# Minibinder design review: LYR motif-containing protein 2

The target is LYR motif-containing protein 2 from Noctuoidea.

Target sequence: MSTKLPKKTLHLKQFLLRQEVLKLYRDIFRTLRHVKDEANKAEMADWARIDFKNNMHETDEATIKNMLHYGKKSLKDLQQLTGYTKKS

Starting binder sequence: GPKEEKIEEIEGAIIAIAFRLALLEIVIVILLMQIAKYKRMLKSKKTSKKERKEAKKQIKIKKKRLKANKAEFNENSIKLAEKKAELAAQ

Predicted starting complex, target first:
């Protein structure tokens, strides 16, 4: 028999996942600052901004977890391509 | 010199295209999961007539977006291969 999760518990879980999504995109934008070519940088930032706006309102836990999985992989790849690692 | 400048230009393009492909992959995955969610709603006997109508509408919209995003993914995959070949020829 399945029980309905308390409303407060669902809100907290969604809040925490949302914070992870916000952190992911902040890190993407920080990494994009290290792209040398200004035209490419602007275009990549625009793509990321549009992607963020489209995805930020997703509430389904499984969908958010998949988005975070692929997004973190993309961030790692971008960091390697730009030569940027975390700030010292 | 001119060769070093060309290499840098090609490498910059590779970075941008690879990033675009990564974002498209994320969008495609999200659309597939959203479509699956609405399809499950259509199979449930608990889903109201109003909810069924909305689910069918959303599936149609999202399938159209999915087709467009897959086409862009394929186009950019070709561009990436071409740029990698161009770099290798340097």
């Amino acid at each position: 028999m399945s029980t309905k999760l308390p409303k407060k518990t669902l809100h907290l879980k969604q809040f925490l996942l949302r914070q992870e999504v916000l952190k992911l995109y902040r890190d993407i934008f920080r990494t994009l600052r290290h792209v040398k070519d200004e035209a490419n940088k602007a275009e990549m930032a625009d793509w990321a901004r549009i992607d963020f706006k489209n995805n930020m309102h997703e509430t389904d836990e499984a969908t958010i977890k998949n988005m975070l999985h692929y997004g973190k992989k993309s961030l790692k790849d971008l960091q390697q391509l730009t030569g940027y690692t975390k700030k010292s | 010199g001119p060769k070093e400048e060309k290499i840098e230009e090609i490498e910059g393009a590779i970075i941008a295209i690879a990033f675009r492909l990564a974002l498209l992959e994320i969008v495609i995955v999200i659309l597939l999961m959203q479509i699956a969610k609405y399809k499950r709603m259509l199979k449930s006997k608990k889903t109201s007539k109003k909810e069924r109508k909305e689910a069918k509408k959303q599936i149609k919209i999202k399938k159209k977006r999915l087709k467009a995003n897959k086409a862009e993914f394929n186009e950019n995959s070709i561009k990436l291969a071409e740029k990698k070949a161009e770099l290798a020829a340097q």

All structures and outcomes here are computed predictions, and none has been checked by measurement.

## The first helix against target Y70 and W47

Binding after V29->L is predicted to be far weaker than in the starting design. V29 sits on the binder's first helix and rests against target Y70, whereas the leucine variant cannot be placed on the target with confidence. Leucine is longer and branches farther from the backbone, which may fit poorly beside the ring, but there are no new contacts to confirm this. The start remains the running best.

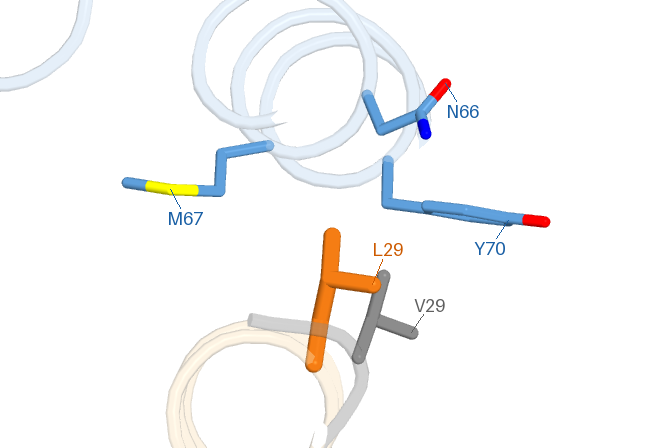
V29->L, with the old side chain in gray, the new one in orange, and target N66, M67 and Y70 in blue. Dashes in these pictures mark polar contacts in a single prediction; the description keeps to bonds found in a majority of the models.

Within the binder, the V29->H change increases predicted affinity for the target. Histidine lies against target Y70 just as valine does, so the contacts alone do not explain the gain. A flat, polar ring plausibly suits a tyrosine, which offers both an aromatic face and a hydroxyl. H29 is carried forward into the running best.

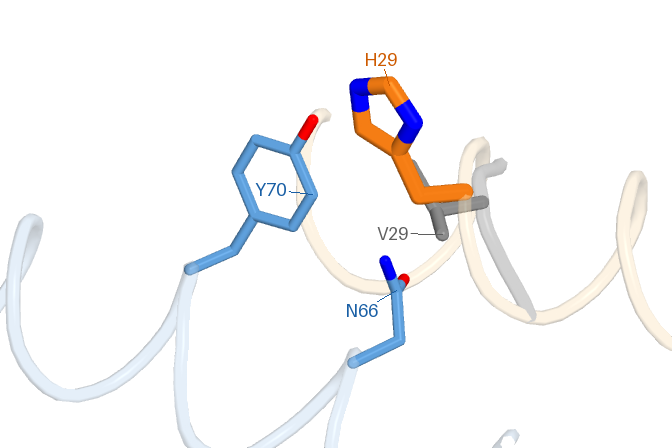
V29->H beside target N66 and Y70.

For the L23->P variant, the computed verdict is strongly detrimental. Binder L23, in the middle of the first helix, touches target W47 and D51; with proline there, no reliable complex emerges. Proline lacks the backbone NH that a helix needs for hydrogen bonding, so it probably distorts the helix carrying the interface, in addition to removing leucine's packing surface. L23 stays.

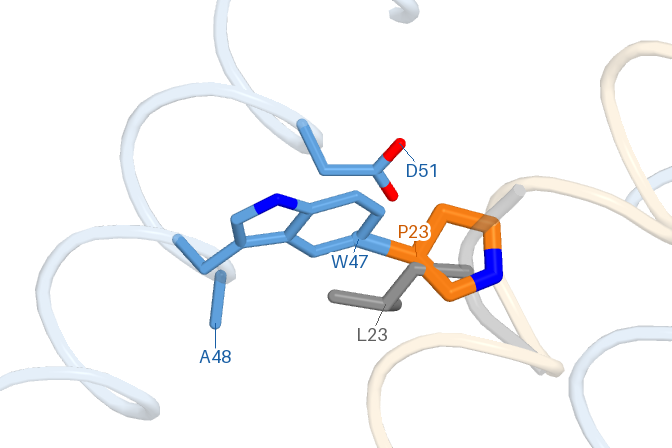
L23->P with target W47, A48 and D51.

The modeled complex suggests that L23->R, versus the running best, greatly loosens binding. Arginine is comfortable in a helix and could in principle pair with target D51, yet the binder again has no dependable placement. Helix compatibility is thus apparently not enough: the site next to target W47 seems to need a hydrophobic side chain. The mutation is dropped.

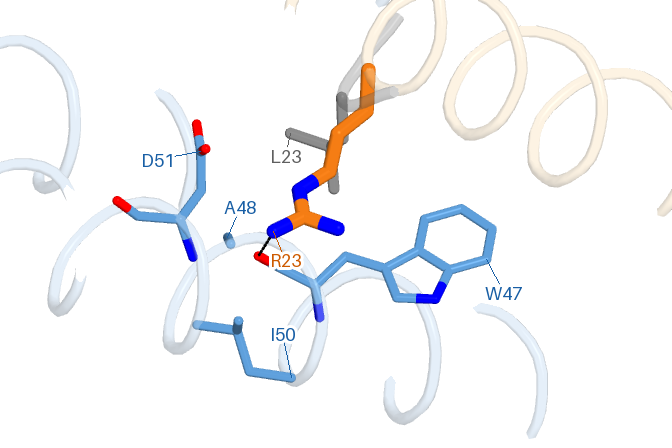
L23->R with target W47, A48, I50 and D51.

## The surface around target M67

Binding after I30->V is predicted to be stronger. Binder I30 touches target N55, T63 and M67, while valine keeps T63 and M67 and no longer reaches N55. Valine has the same branching near the backbone with one carbon fewer, which may let the helix settle more easily or spare the polar N55 a greasy neighbor. V30 joins H29 in the running best.

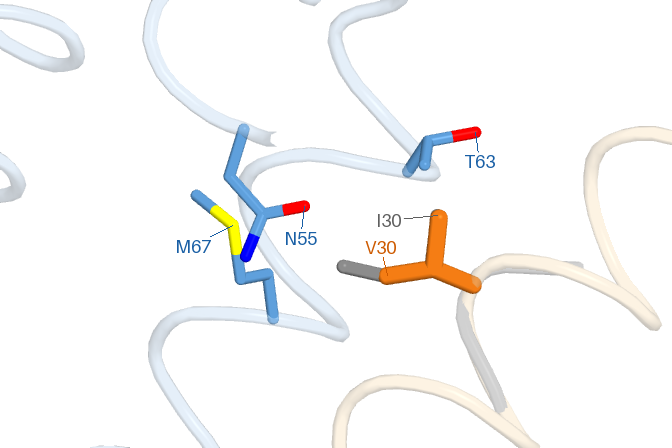
I30->V among target N55, T63 and M67.

The H29->Q change leaves the binder's predicted affinity about the same. In the running best, H29 now hydrogen bonds to target Y70 as well as lying against it, and glutamine keeps only the packing. Neither the ring nor that bond therefore appears essential, and a polar side chain of about this size may be what counts. H29 is retained.

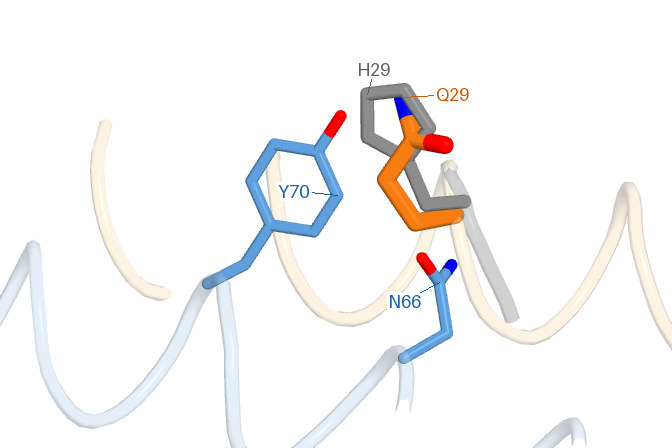
H29->Q beside target N66 and Y70.

The I26->M variant is computed to be strongly beneficial. Binder I26 meets target Y70 and G71; methionine keeps both and extends to target F52 and M67. Its flexible, unbranched chain probably enters a hydrophobic recess that isoleucine cannot reach.

Contacts also shift earlier in the helix. Binder A16 gains target W47, binder R20 forms a salt bridge with target D51, and binder L23 trades D51 for target A48, while binder F19 loses target L32. Some of the benefit may come from this reseating. M26 is carried forward.

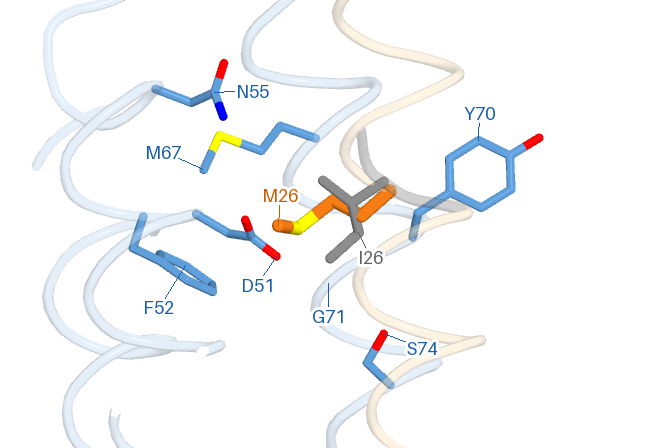
I26->M with target F52, M67, Y70, G71 and their neighbors.

Modeling suggests that M26->L + H29->I loosens binding greatly against the running best. Leucine at 26 keeps only target M67, and isoleucine at 29 touches target Y70 without a hydrogen bond. The salt bridge from binder R20 to target D51 also disappears, as does a backbone hydrogen bond between binder A22 and target S74. Shorter reach at 26 and lost polarity at 29 could both contribute, but this variant cannot separate them. Neither is kept.

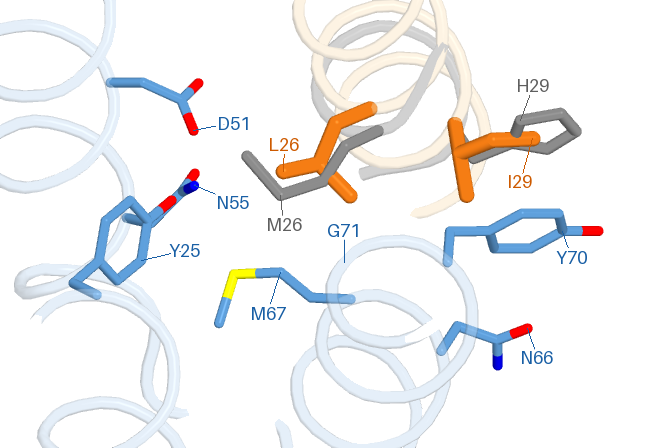
M26->L + H29->I with target residues including N66, M67, Y70 and G71.

Binding after M26->W + V30->L is predicted to be far weaker. Tryptophan reaches target L24, Y25 and I28, retains M67, Y70 and G71, and hydrogen bonds to the M67 backbone, though it loses F52. Leucine at 30 gives up target M67 and only grazes N55 and T63.

Elsewhere, binder A16, F19 and R20 lose their links to target W47, A48 and D51, respectively. The added bulk may push the helix out of position, so that a well-connected side chain comes at the expense of the wider fit. Neither mutation can be blamed alone, and both are dropped.

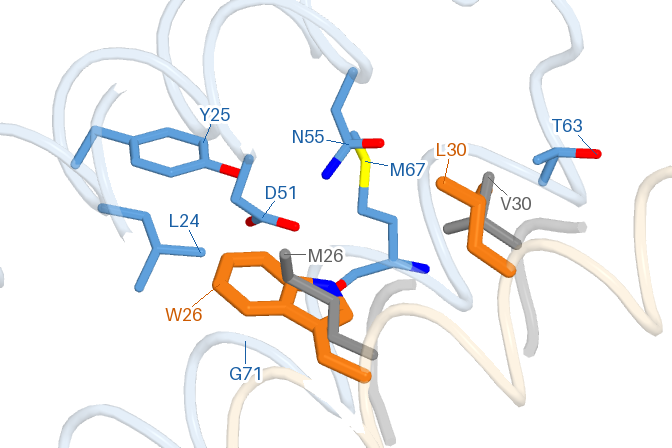
M26->W + V30->L with target residues including L24, Y25, N55, T63 and M67.

## Along the helix, between target N40 and Y70

Within the binder, G12->A decreases predicted affinity. Position 12 lies early in the first helix, and its backbone hydrogen bond to target N40 survives the mutation. The losses are farther along, where binder A16 leaves target W47, binder R20 loses its bridge to target D51, and binder L23 leaves target A48. Alanine usually stabilizes a helix relative to glycine, but here even a methyl group may hinder a close approach. G12 stays.

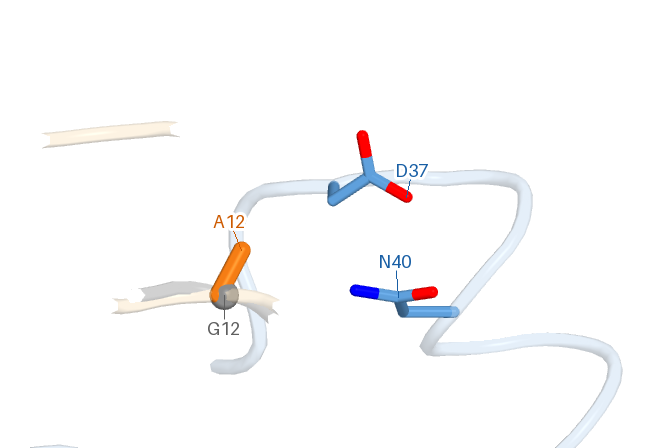
G12->A near target D37 and N40.

For H29->M, the predicted effect is strongly detrimental. Methionine still lies against target Y70 but makes no hydrogen bond to it. Binder V30 gains target T63, while binder A16, R20 and A22 lose interactions with target W47, D51 and S74, respectively. Since glutamine also lacks the Y70 bond and is tolerated, the likelier problem is a sizable nonpolar group at 29, consistent with the leucine result. The running best keeps H29.

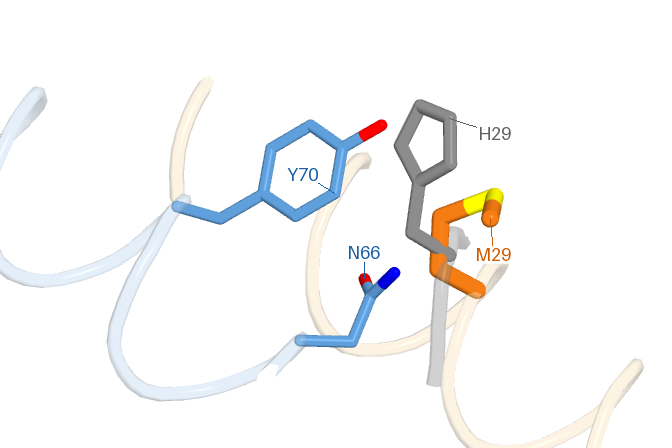
H29->M beside target N66 and Y70.

The modeled complex indicates that L23->K binds much more loosely than the running best. Lysine forms a salt bridge with target D51 but abandons leucine's packing against target W47 and A48. Binder R20 loses its own bridge to D51, and binder G12 its bond to target N40. The new charge pair seems merely to replace an existing one while sacrificing hydrophobic contact, in keeping with the arginine result. L23 is retained.

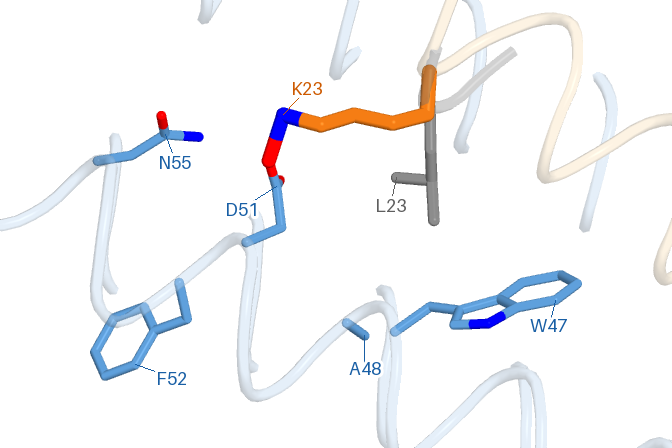
L23->K with target W47, A48, D51, F52 and N55.

Binding after F19->M + V30->M is expected to be far weaker. In the running best, binder F19 sits among the hydrophobic target residues I28, M44, A48 and L78, and binder V30 touches target M67. The variant yields no trustworthy bound arrangement. Methionine may fill the phenylalanine site poorly, crowd position 30, or both; the paired change leaves this unresolved. Neither mutation is adopted.

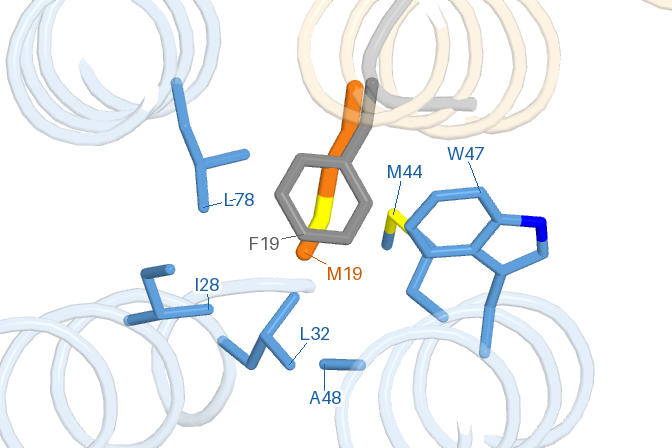
F19->M amid target I28, L32, M44, W47, A48 and L78.

## Polar contacts at target S74, T63, E58 and D51

Together, A22->G + M33->S increase the binder's predicted affinity. Binder A22 rests on target S74 and makes a backbone hydrogen bond to it, whereas glycine only brushes that serine. Farther along the helix, M33 lies across target A62, T63 and N66; serine concentrates on T63, hydrogen bonding to both its side chain and its backbone. Binder V30 also regains T63.

A small hydroxyl plausibly suits this threonine better than a long nonpolar chain, but neither mutation is tested alone, so the credit belongs to the pair. Both enter the running best.

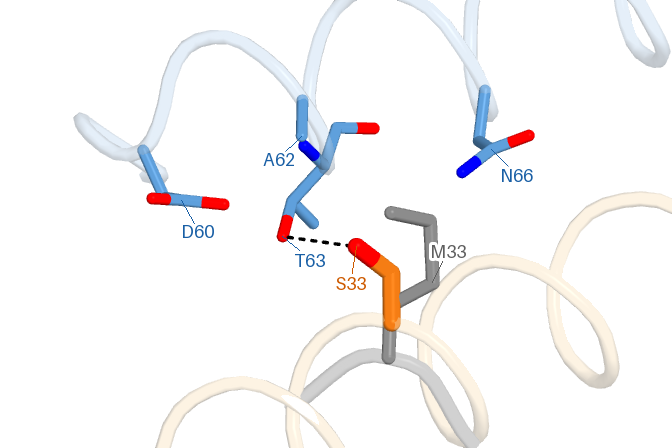
M33->S with target D60, A62, T63 and N66.

The computed verdict on Q34->F is strongly detrimental. Binder Q34 hydrogen bonds to E58 in a target loop. Phenylalanine rests against target E58 and T63 but offers the carboxylate no comparable donor, which probably makes it a poor neighbor. The disturbance extends along the helix, as binder M26 loses target F52, binder L23 loses target A48, and the bridge from binder R20 to target D51 breaks. Q34 stays.

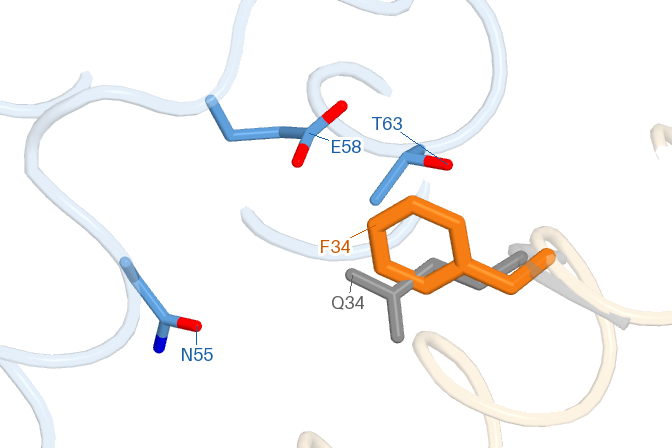
Q34->F with target N55, E58 and T63.

The model suggests that R20->G, versus the running best, loosens binding. Binder R20 lies along target W47 and pairs with target D51. Glycine can do neither, and the binder adopts a different pose in which position 20 only skims target Y70. Arginine may help set the orientation of the helix, although glycine's flexibility could also contribute to the loss. R20 is kept.

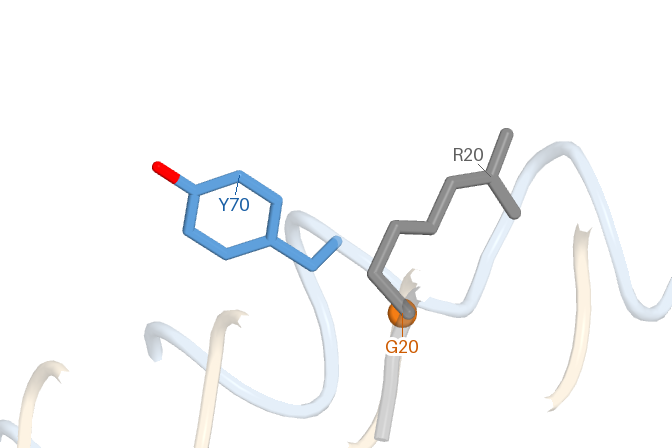
R20->G near target Y70, with the old binder laid onto the new pose.

## The whole interface

The best design overall carries A22->G + I26->M + V29->H + I30->V + M33->S. It ranks far above the start, and its interface is predicted with confidence.

Final binder sequence: GPKEEKIEEIEGAIIAIAFRLGLLEMVIHVLLSQIAKYKRMLKSKKTSKKERKEAKKQIKIKKKRLKANKAEFNENSIKLAEKKAELAAQ

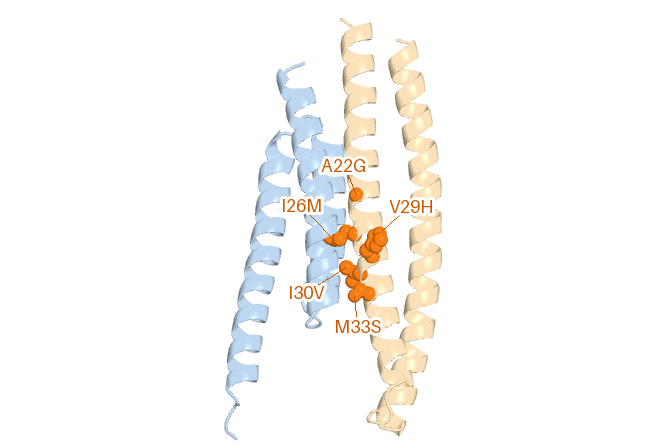
The whole final complex, with the target in pale blue, the binder in pale orange, and side chains that differ from the start as orange spheres.

The predictions favor a single binding helix with a hydrophobic center. Binder F19 occupies the patch formed by target I28, M44, A48 and L78, and binder L23 covers target W47 and A48. Position 26 does best with a long, flexible methionine reaching target F52 and M67, and position 30 with a compact valine. Binder I15 and A16 extend the packing to target L81, M44 and W47, though neither is varied here.

Around that center, the predictions favor polar partners: arginine at 20 for target D51, histidine or glutamine at 29 for target Y70, and glutamine at 34 for target E58. Glycine is preferred to alanine at 12, and serine at 33, facing target T63, is supported in combination with glycine at 22.

They disfavor proline or a positive charge at 23, leucine or methionine at 29, phenylalanine at 34, and removal of the side chain at 20. Methionine at 19, leucine or tryptophan at 26, and leucine or methionine at 30 also fare poorly, although only paired mutations test them. A new local contact is best judged by whether the rest of the helix stays seated, especially against target W47 and D51.